# Tuning an antibody against a Streptomyces S1 motif protein

The target was an S1 motif domain-containing protein from Streptomyces, possibly a single domain of it: MTHAESWQKAKDRYPVGSTARGVVKARFNFGVFLELEEAPAVKGFVDVVSYNPGDPGSETPAPLPEVGETVEGTVVSLVDRDQQIRLQVGPPPWEGRPRTE

The starting binder was an antibody Fv: VH: QVQLVQSGAEVKKPGSSVKVSCKASGGSFSRSVISWVRQAPGQGLEYLGYIYVIRGYTNYNEKFKGRVTITADKSTSTAYMELSSLRSEDTAVYYCARDDYDYNYYYGGMAVWGQGTMVTVSS VL: DVVMTQSPLSLPVTLGQPASISCRSSQSLQFDNGNDLLNWFQQRPGQSPRRLIYKASNRASGVPDRFSGSGSGTDFTLKISRVEAEDVGVYYCMQDVFQPVTFGQGTKLEIK

The two are predicted to dock like this:
């Protein structure tokens, strides 16, 4: 199966608004890449500002998960340029996105 | 145009603390990643830590063993770095540096630098 | 910590001649397919650092096209095609992939 076919199948499986679950395969300063359960050939990604599990009211943001941890989140973007499925874990930060465009 | 203006030079005694401010203008401060880097006289650059302003998410260089605290005040568009338990080897120019993150993807760091703040630690 | 090693540490160059600075990292800086998070900075005498190159090969805004970056994985190069007097200063590579963020030792470029 080609990369393009894998990407299309992943988009069909993980539409925006759906739930995705995966295992952290790489952890960087800006976020984590996941191997998704139902599309392991395609990268899931949670950036550091989208990782907001549990805790609400917390005065301290949760640290990014470690390699090998399982993460579950909501699909918020399907990024064709990078062939990535972007997730939000927990409530989104500041509704309306922080950009000032 | 994005600009960073830092507080003025400081002379400190060993064992005390210093708090350097970094006031940002231009762009969206909430979307800023503010990093702190120091440079001892005649030496290279050394990372202290950073803050993602939007969530107050920080990372620190463990070399400093909890001596560094980085904060941000969105109402004044100002970031702060406090270094405690000062030693003579902390004598350096302290820089803040800024980049805006792309909430779709983080691509860079330290795009714009402040003018630097000299901190001299002497007995 | 990821170690960033620059070579040479001192680089005397004749005006108008090319210059090349090597940076090697102790770990791969590739974070995504074809993307390496390696930056180059210039610090002119008495000034703050200035970003020249981001993501290994992208020139920052306002940087002259005589500066170019290349490399991937662990080996990176900054090139100046024709050195000018204003290029005097210290050049640093930096990785921002892993904590702590680390810089190379610096390469001092001088006009001889």
């Amino acid at each position: 199966m080609t990369h393009a076919e894998s990407w299309q199948k992943a988009k069909d499986r993980y539409p925006v608004g759906s739930t995705a679950r995966g295992v952290v395969k790489a952890r960087f300063n800006f976020g984590v890449f996941l191997e998704l359960e139902e599309a392991p050939a395609v990268k899931g990604f949670v950036d550091v500002v989208s990782y907001n599990p549990g805790d609400p009211g917390s005065e301290t943001p949760a640290p990014l998960p470690e390699v090998g941890e399982t993460v579950e989140g909501t699909v918020v973007s399907l990024v064709d340029r990078d062939q990535q499925i972007r997730l939000q874990v927990g409530p989104p930060p500041w509704e309306g996105r922080p950009r000032t465009e | 145009q994005v600009q960073l203006v830092q507080s003025g030079a400081e002379v400190k005694k060993p064992g005390s603390s210093v708090k350097v401010s970094c006031k940002a203008s231009g762009g969206s401060f909430s979307r800023s990643v503010i990093s702190w880097v120091r440079q001892a006289p005649g030496q290279g650059l050394e990372y202290l830590g950073y803050i993602y302003v939007i969530r107050g998410y920080t990372n620190y260089n463990e070399k400093f063993k909890g001596r560094v605290t980085i904060t941000a005040d969105k109402s004044t568009s100002t970031a702060y770095m406090e270094l405690s338990s000062l030693r003579s080897e902390d004598t350096a120019v302290y820089y803040c540096a800024r980049d805006d993150y792309d909430y779709n993807y983080y691509y860079g760091g330290m795009a714009v630098w402040g003018q630097g703040t000299m901190v001299t630690v002497s007995s | 910590d990821v170690v960033m090693t620059q070579s040479p540490l001192s680089l005397p160059v004749t005006l108008g001649q090319p210059a090349s600075i090597s940076c090697r990292s102790s770990q791969s800086l590739q974070f995504d397919n074809g993307n390496d998070l390696l930056n180059w900075f210039q610090q002119r005498p008495g000034q703050s650092p200035r970003r020249l190159i981001y993501k290994a090969s992208n020139r920052a805004s306002g940087v002259p096209d005589r500066f170019s970056g290349s490399g991937s994985g662990t080996d990176f190069t900054l090139k100046i095609s024709r050195v000018e007097a204003e290029d005097v200063g210290v050049y640093y590579c930096m990785q921002d992939v892993f904590q702590p963020v680390t810089f190379g030792q610096g390469t001092k470029l001088e006009i001889k």

Residues are numbered sequentially along each chain. Antibody residues are marked VH or VL, and unmarked residues belong to the target.

In the starting model, VL gathered around the target's Phe28, Asn29 and Phe30, a polar side chain between two aromatic rings. CDR-H2 covered a hydrophobic patch around Val48, Val49 and Pro61, while CDR-H3 reached Phe45 and Arg86. All structures and mutation effects here were computed rather than measured.

## 1. VH Tyr52Trp and VL Gln99His

With VH Tyr52Trp and VL Gln99His, predicted affinity stayed about level with the start. The tryptophan kept the tyrosine's contacts with Val48 and Val49 and also reached Phe30. The histidine replaced the glutamine's packing against Asn29 with a backbone hydrogen bond. These contacts brought no net benefit, so the starting sequence remained the working design.

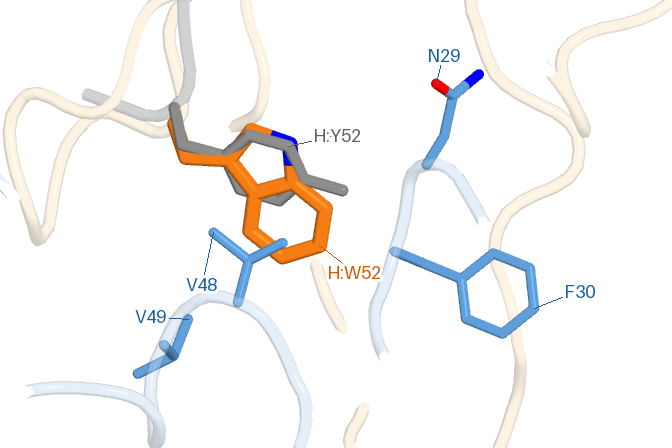
VH Tyr52Trp beside Phe30, Val48 and Val49, with the old side chain in gray, the new one in orange and target residues in blue. Throughout, dashed lines are the polar contacts of just the one model drawn; the discussion ignores those that don't recur across predictions.

## 2. VH Tyr52Met

VH Tyr52Met was predicted to make a far worse binder. The tyrosine had rested on Val48 and Val49, whereas the methionine candidate could not be placed reliably and was dropped. Since tryptophan had been tolerated, these valines may favor a broad aromatic ring over a flexible chain.

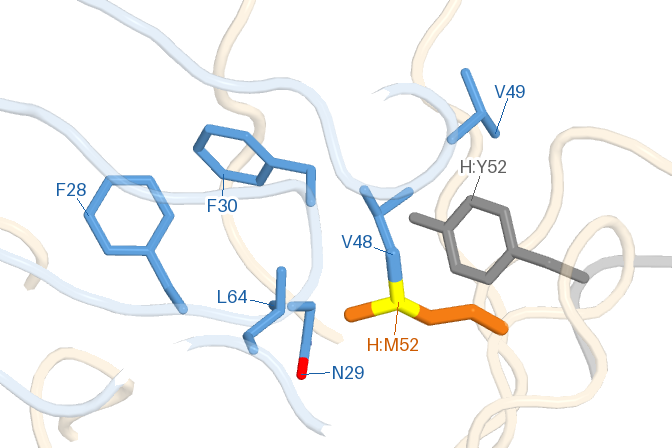
VH Tyr52Met near Phe30, Val48 and Val49.

## 3. VH Arg55Trp and VH Tyr107Arg

For VH Arg55Trp with VH Tyr107Arg, the computed binding verdict was unfavorable. VH Arg55 had lain against Val49, Pro61 and Pro93, while VH Tyr107 only grazed Asp82. The candidate had no dependable binding geometry, leaving the cause unresolved, and neither mutation was kept.

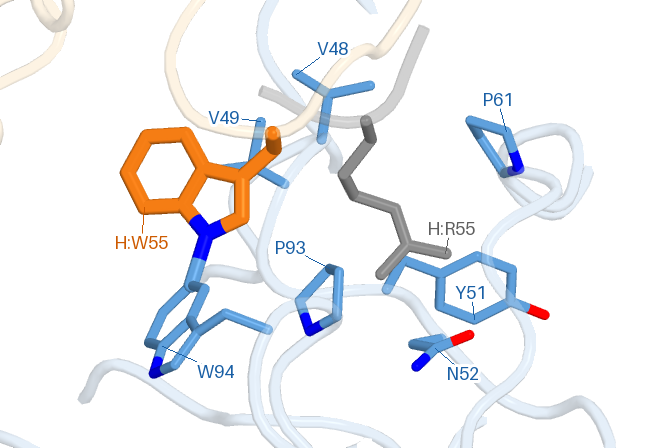
VH Arg55Trp among Val49, Pro61, Pro93 and Trp94.

## 4. VH Arg31Val and VH Tyr57Val

Compared with the working design, VH Arg31Val plus VH Tyr57Val was predicted to reduce affinity sharply. VH Arg31 had merely brushed Pro98 and Arg99, but VH Tyr57 had covered Val48 and Pro61. Valine may be too short to span that patch, although an uncertain structure and paired mutations prevented assigning blame. Both were discarded.

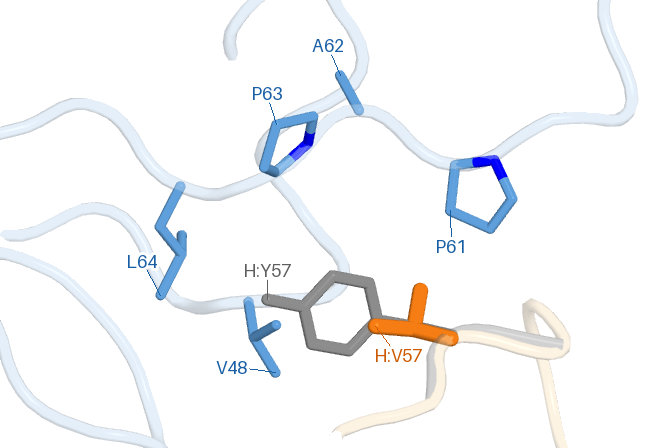
VH Tyr57Val beside Val48 and the loop from Pro61 to Leu64.

## 5. VL Phe98Tyr

If tested, VL Phe98Tyr would be expected to come out about level with the working design. Either ring sat against Phe28, and the added hydroxyl apparently contributed little. The phenylalanine stayed.

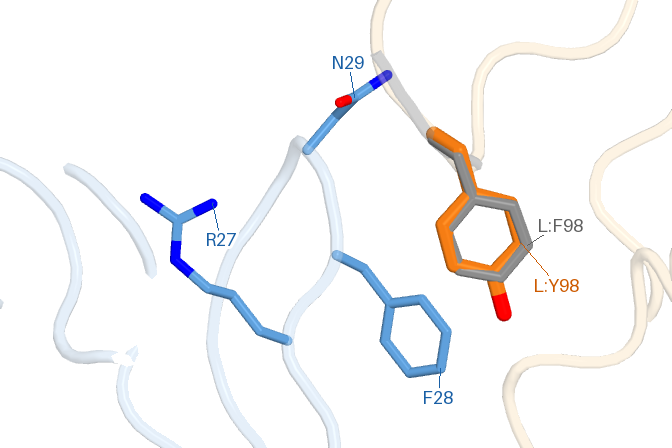
VL Phe98Tyr next to Arg27, Phe28 and Asn29.

## 6. VL Val97Ala

VL Val97Ala improved predicted affinity and entered the working design. Alanine preserved the backbone-to-backbone hydrogen bond with Asn29 but gave up the valine's contact with Phe28, and VL Asp96 lost a hydrogen bond to Asn29. These losses did not explain the gain, though a smaller side chain may have let the loop settle more comfortably.

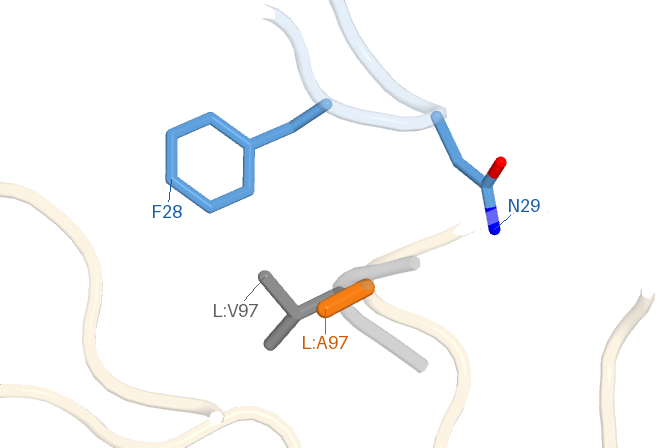
VL Val97Ala beside Phe28 and Asn29.

## 7. VH Tyr103Leu and VL Phe98Tyr

VH Tyr103Leu with VL Phe98Tyr was modelled as a roughly neutral change. Leucine lost the tyrosine's packing against Asp47 and Arg86 but kept the backbone hydrogen bond to Arg86, suggesting that the ring was dispensable here. VL Tyr98 again met Phe28. Neither mutation was carried forward.

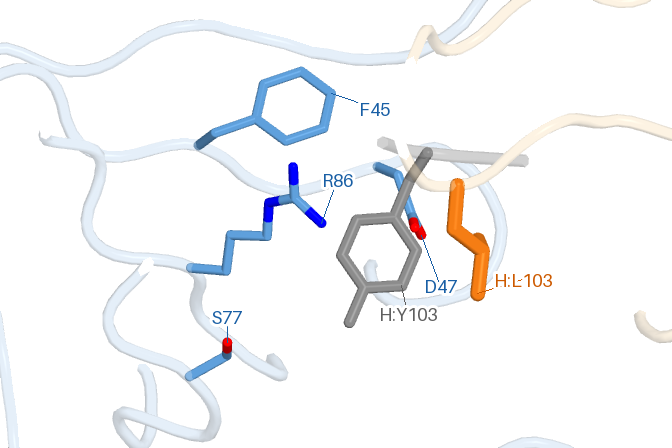
VH Tyr103Leu near Phe45, Asp47, Ser77 and Arg86.

## 8. VL Asp32Phe

The predicted verdict on VL Asp32Phe was strongly unfavorable. The aspartate had formed a salt bridge with Lys43, which phenylalanine cannot do. A bulky ring may also have fitted poorly in this part of CDR-L1, but without a trustworthy model of the complex, charge and size could not be separated. The working design was unchanged.

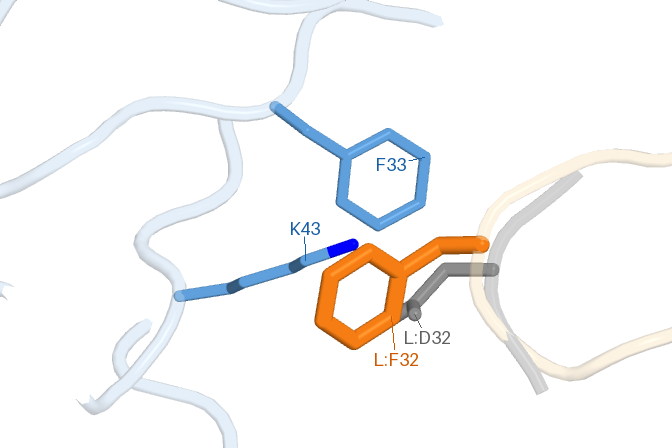
VL Asp32Phe, laid onto the earlier design's pose, beside Phe33 and Lys43.

## 9. VL Phe31Asp

VL Phe31Asp was predicted to enhance affinity over the working design and was adopted. The phenylalanine had touched Phe28, Phe30 and Phe33, and the aspartate kept the first two. Meanwhile, VL Asn33 gained contacts with Phe33 and Asp82, and VH Tyr50 gained a hydrogen bond to Asn29. Aspartate is an unusual partner for aromatic rings, so the benefit may have come from its neighbors seating better.

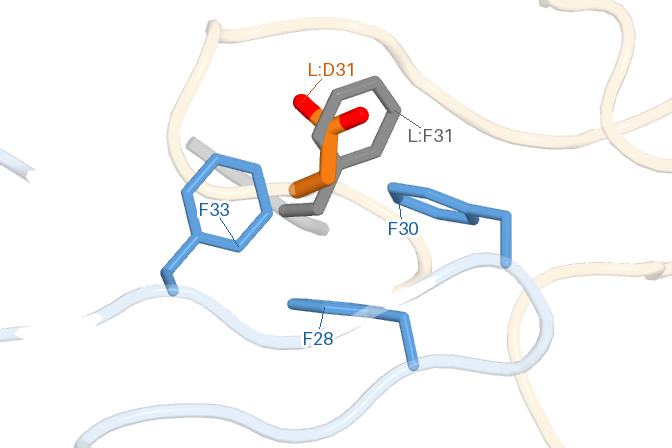
VL Phe31Asp among Phe28, Phe30 and Phe33.

## 10. VH Ser28Asp and VH Tyr106Pro

In a binding test, VH Ser28Asp with VH Tyr106Pro would be expected to finish ahead of the working design. VH position 28 made no consistent target contact before or after. VH Tyr106 had none at this stage either, but proline settled against Phe45 and Asp47. VH Tyr103 also gained packing against Arg86, while VH Ile54 left Trp94.

Proline restricts the backbone and may have held CDR-H3 in a useful shape, although its effect was not isolated. Both mutations were kept.

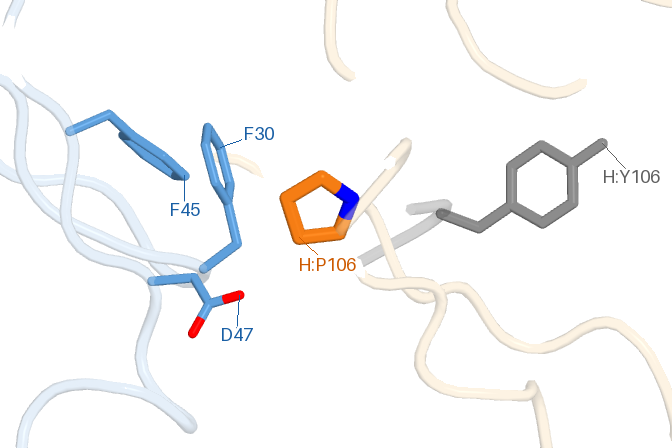
VH Tyr106Pro near Phe30, Phe45 and Asp47, with the old binder laid onto the new pose.

## 11. VH Tyr57His and VL Asp31Glu

With VH Tyr57His and VL Asp31Glu, predicted affinity fell steeply. VH Tyr57 had covered Val48 and Pro61, and VL Asp31 by now touched Phe28, Phe30 and Phe33. No reliable complex emerged, and the pair was dropped. A smaller, more polar ring in VH or a longer acid in VL could each have spoiled the fit.

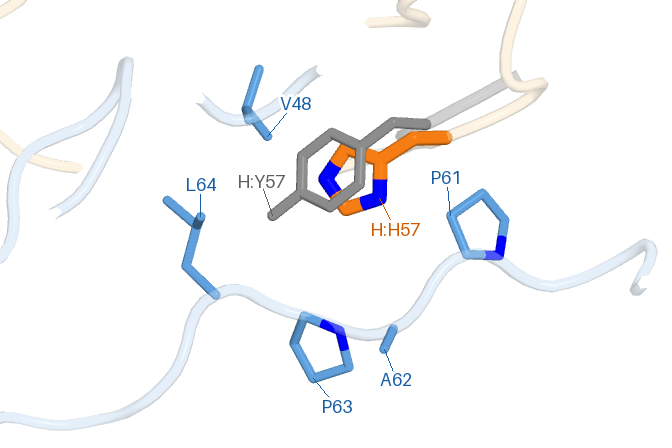
VH Tyr57His, laid onto the earlier design's pose, near Val48 and Pro61.

## 12. VL Asp32Pro and VL Gln99Leu

VL Asp32Pro with VL Gln99Leu gave a better predicted binder, which became the working design. VL Asp32 had already lost its salt bridge and was simply resting on Phe33. Proline reached both Phe28 and Phe33, plausibly because its compact, nonpolar ring suits aromatic faces.

The leucine stayed against Asn29 without the glutamine's hydrogen bond. Elsewhere, VL Ala97 gained contact with Phe28, and VH Tyr50 lost its bond to the Asn29 backbone. The credit belonged to the pair, since neither mutation was tried alone.

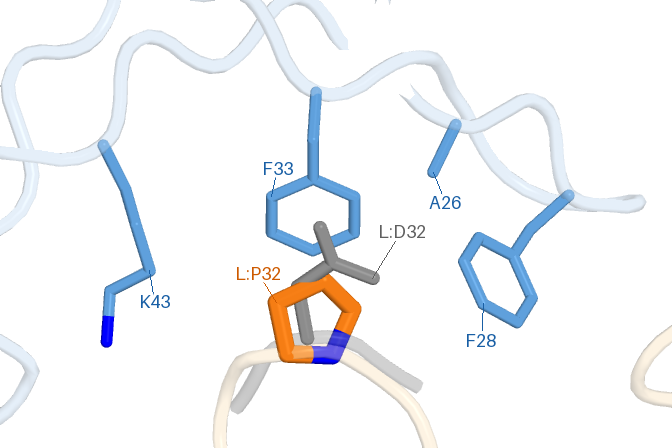
VL Asp32Pro beside Phe28, Phe33 and Lys43.

## 13. VL Asn33Gly and VL Phe98Glu

For VL Asn33Gly with VL Phe98Glu, the binding prediction was very unfavorable. VL Asn33 had hydrogen-bonded to Lys43 and Gln84 and leaned on Asp82, whereas glycine scarcely reached Lys43. The glutamate abandoned the phenylalanine's contact with Phe28 and only skimmed Arg27. Losing polar and aromatic contacts together probably accounted for the drop, and both mutations were rejected.

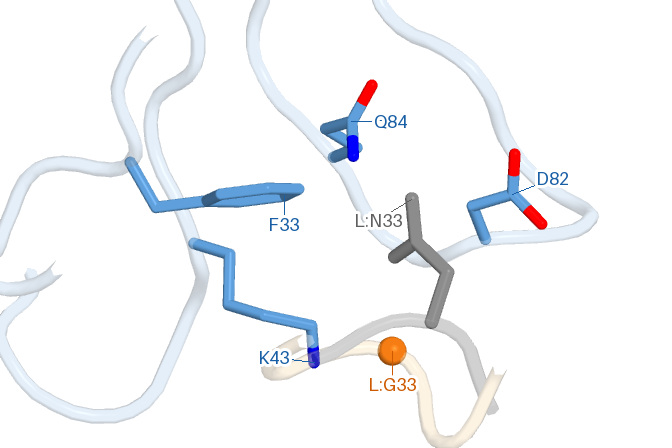
VL Asn33Gly near Lys43, Asp82 and Gln84.

## 14. VL Asp96Asn

Relative to the working design, VL Asp96Asn was predicted to roughly preserve affinity. Both residues bonded to Asn29 through their backbone, which may be why the charge mattered little. VH Tyr105 picked up a hydrogen bond to Arg81 without evident benefit, and the aspartate was retained.

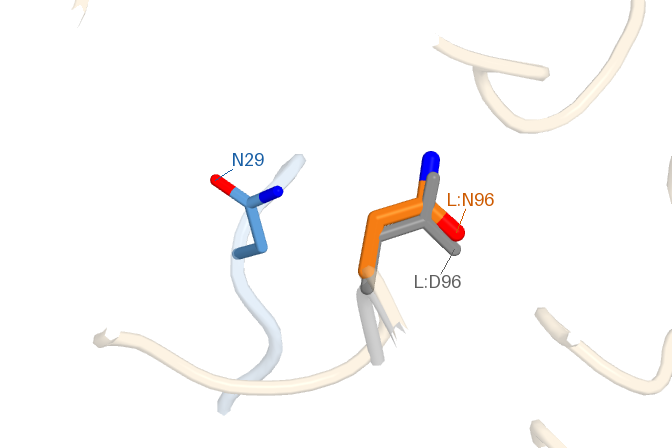
VL Asp96Asn beside Asn29.

## 15. VH Tyr50Phe and VH Arg55Gly

If tested, VH Tyr50Phe with VH Arg55Gly would be expected to fall behind the working design. Lacking the hydroxyl, VH Phe50 lost both the hydrogen bond and the packing at Asn29. VH Arg55 had bonded to the backbone of Val48 and Tyr51 and lain along Val49 and Pro61, while glycine only grazed Pro93. Neighboring CDR-H2 contacts also disappeared. Either mutation could have been costly, and neither was kept.

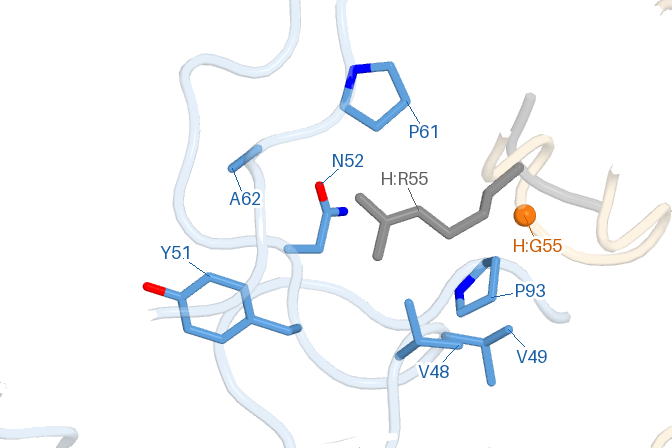
VH Arg55Gly among Val48, Val49, Tyr51, Pro61 and Pro93.

## 16. VH Asn104Ser and VL Asn33Gly

VH Asn104Ser with VL Asn33Gly diminished predicted affinity and was set aside. Serine made a backbone hydrogen bond to Arg86, where the asparagine had only brushed Arg81 and Arg86. The glycine again gave up the bonds to Lys43 and Gln84 and the contact with Asp82. That repeated loss pointed toward VL Asn33 being important, although it was never changed alone.

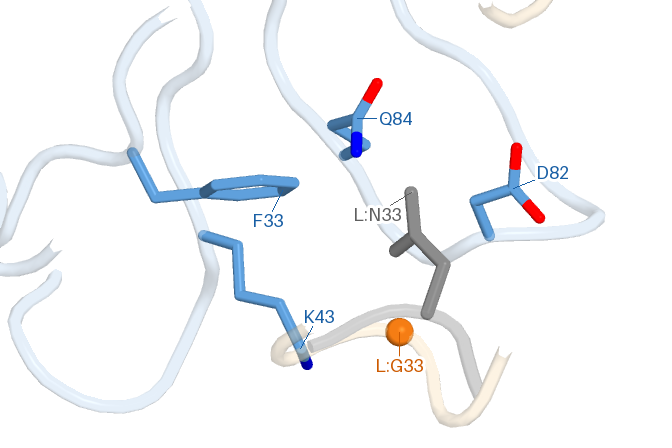
VL Asn33Gly with Phe33, Lys43, Asp82 and Gln84.

## The final design

Candidate 12 was the best overall: VH: QVQLVQSGAEVKKPGSSVKVSCKASGGDFSRSVISWVRQAPGQGLEYLGYIYVIRGYTNYNEKFKGRVTITADKSTSTAYMELSSLRSEDTAVYYCARDDYDYNYPYGGMAVWGQGTMVTVSS VL: DVVMTQSPLSLPVTLGQPASISCRSSQSLQDPNGNDLLNWFQQRPGQSPRRLIYKASNRASGVPDRFSGSGSGTDFTLKISRVEAEDVGVYYCMQDAFLPVTFGQGTKLEIK

It carried VH Ser28Asp and VH Tyr106Pro, together with VL Phe31Asp, VL Asp32Pro, VL Val97Ala and VL Gln99Leu. Its interface was modelled with confidence, and its predicted binding was far better than that of the start.

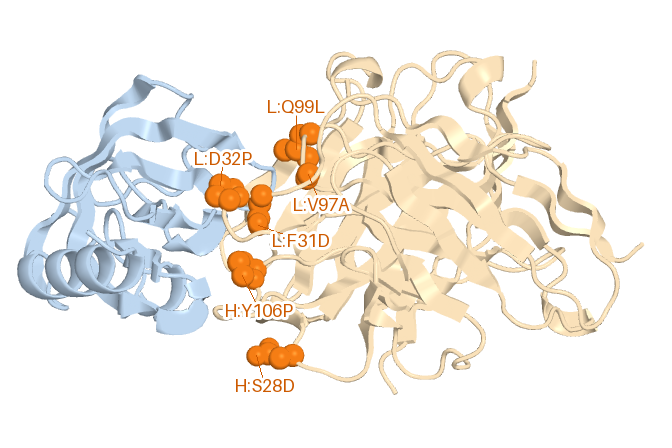
The final complex, with the target in pale blue, the binder in pale orange and side chains that differ from the start as orange spheres.

## What this target wants from a binder

Over Val48, Val49 and Pro61, the predictions favored large aromatic side chains: tyrosine or possibly tryptophan at VH 52, and tyrosine at VH 57. They also favored keeping VH Arg55, which combined packing with hydrogen bonds to the target backbone. In CDR-H3, proline at VH 106 met Phe45 and Asp47 as part of an improved pair.

Around Phe28, Phe30 and Phe33, the preference ran to the compact VL Asp31, VL Pro32 and VL Ala97, alongside an aromatic ring at VL 98. Asn29 was held by the CDR-L3 backbone, VL Leu99 and VH Tyr50, while VL Asn33 supplied a polar partner for Lys43 and Gln84.

The clearest things to avoid were methionine at VH 52 and phenylalanine at VL 32. With less certainty, because the mutations came in pairs, the predictions also argued against shrinking VH Tyr57, replacing VH Arg55, cutting VL Asn33 back to glycine or putting an acid at VL 98.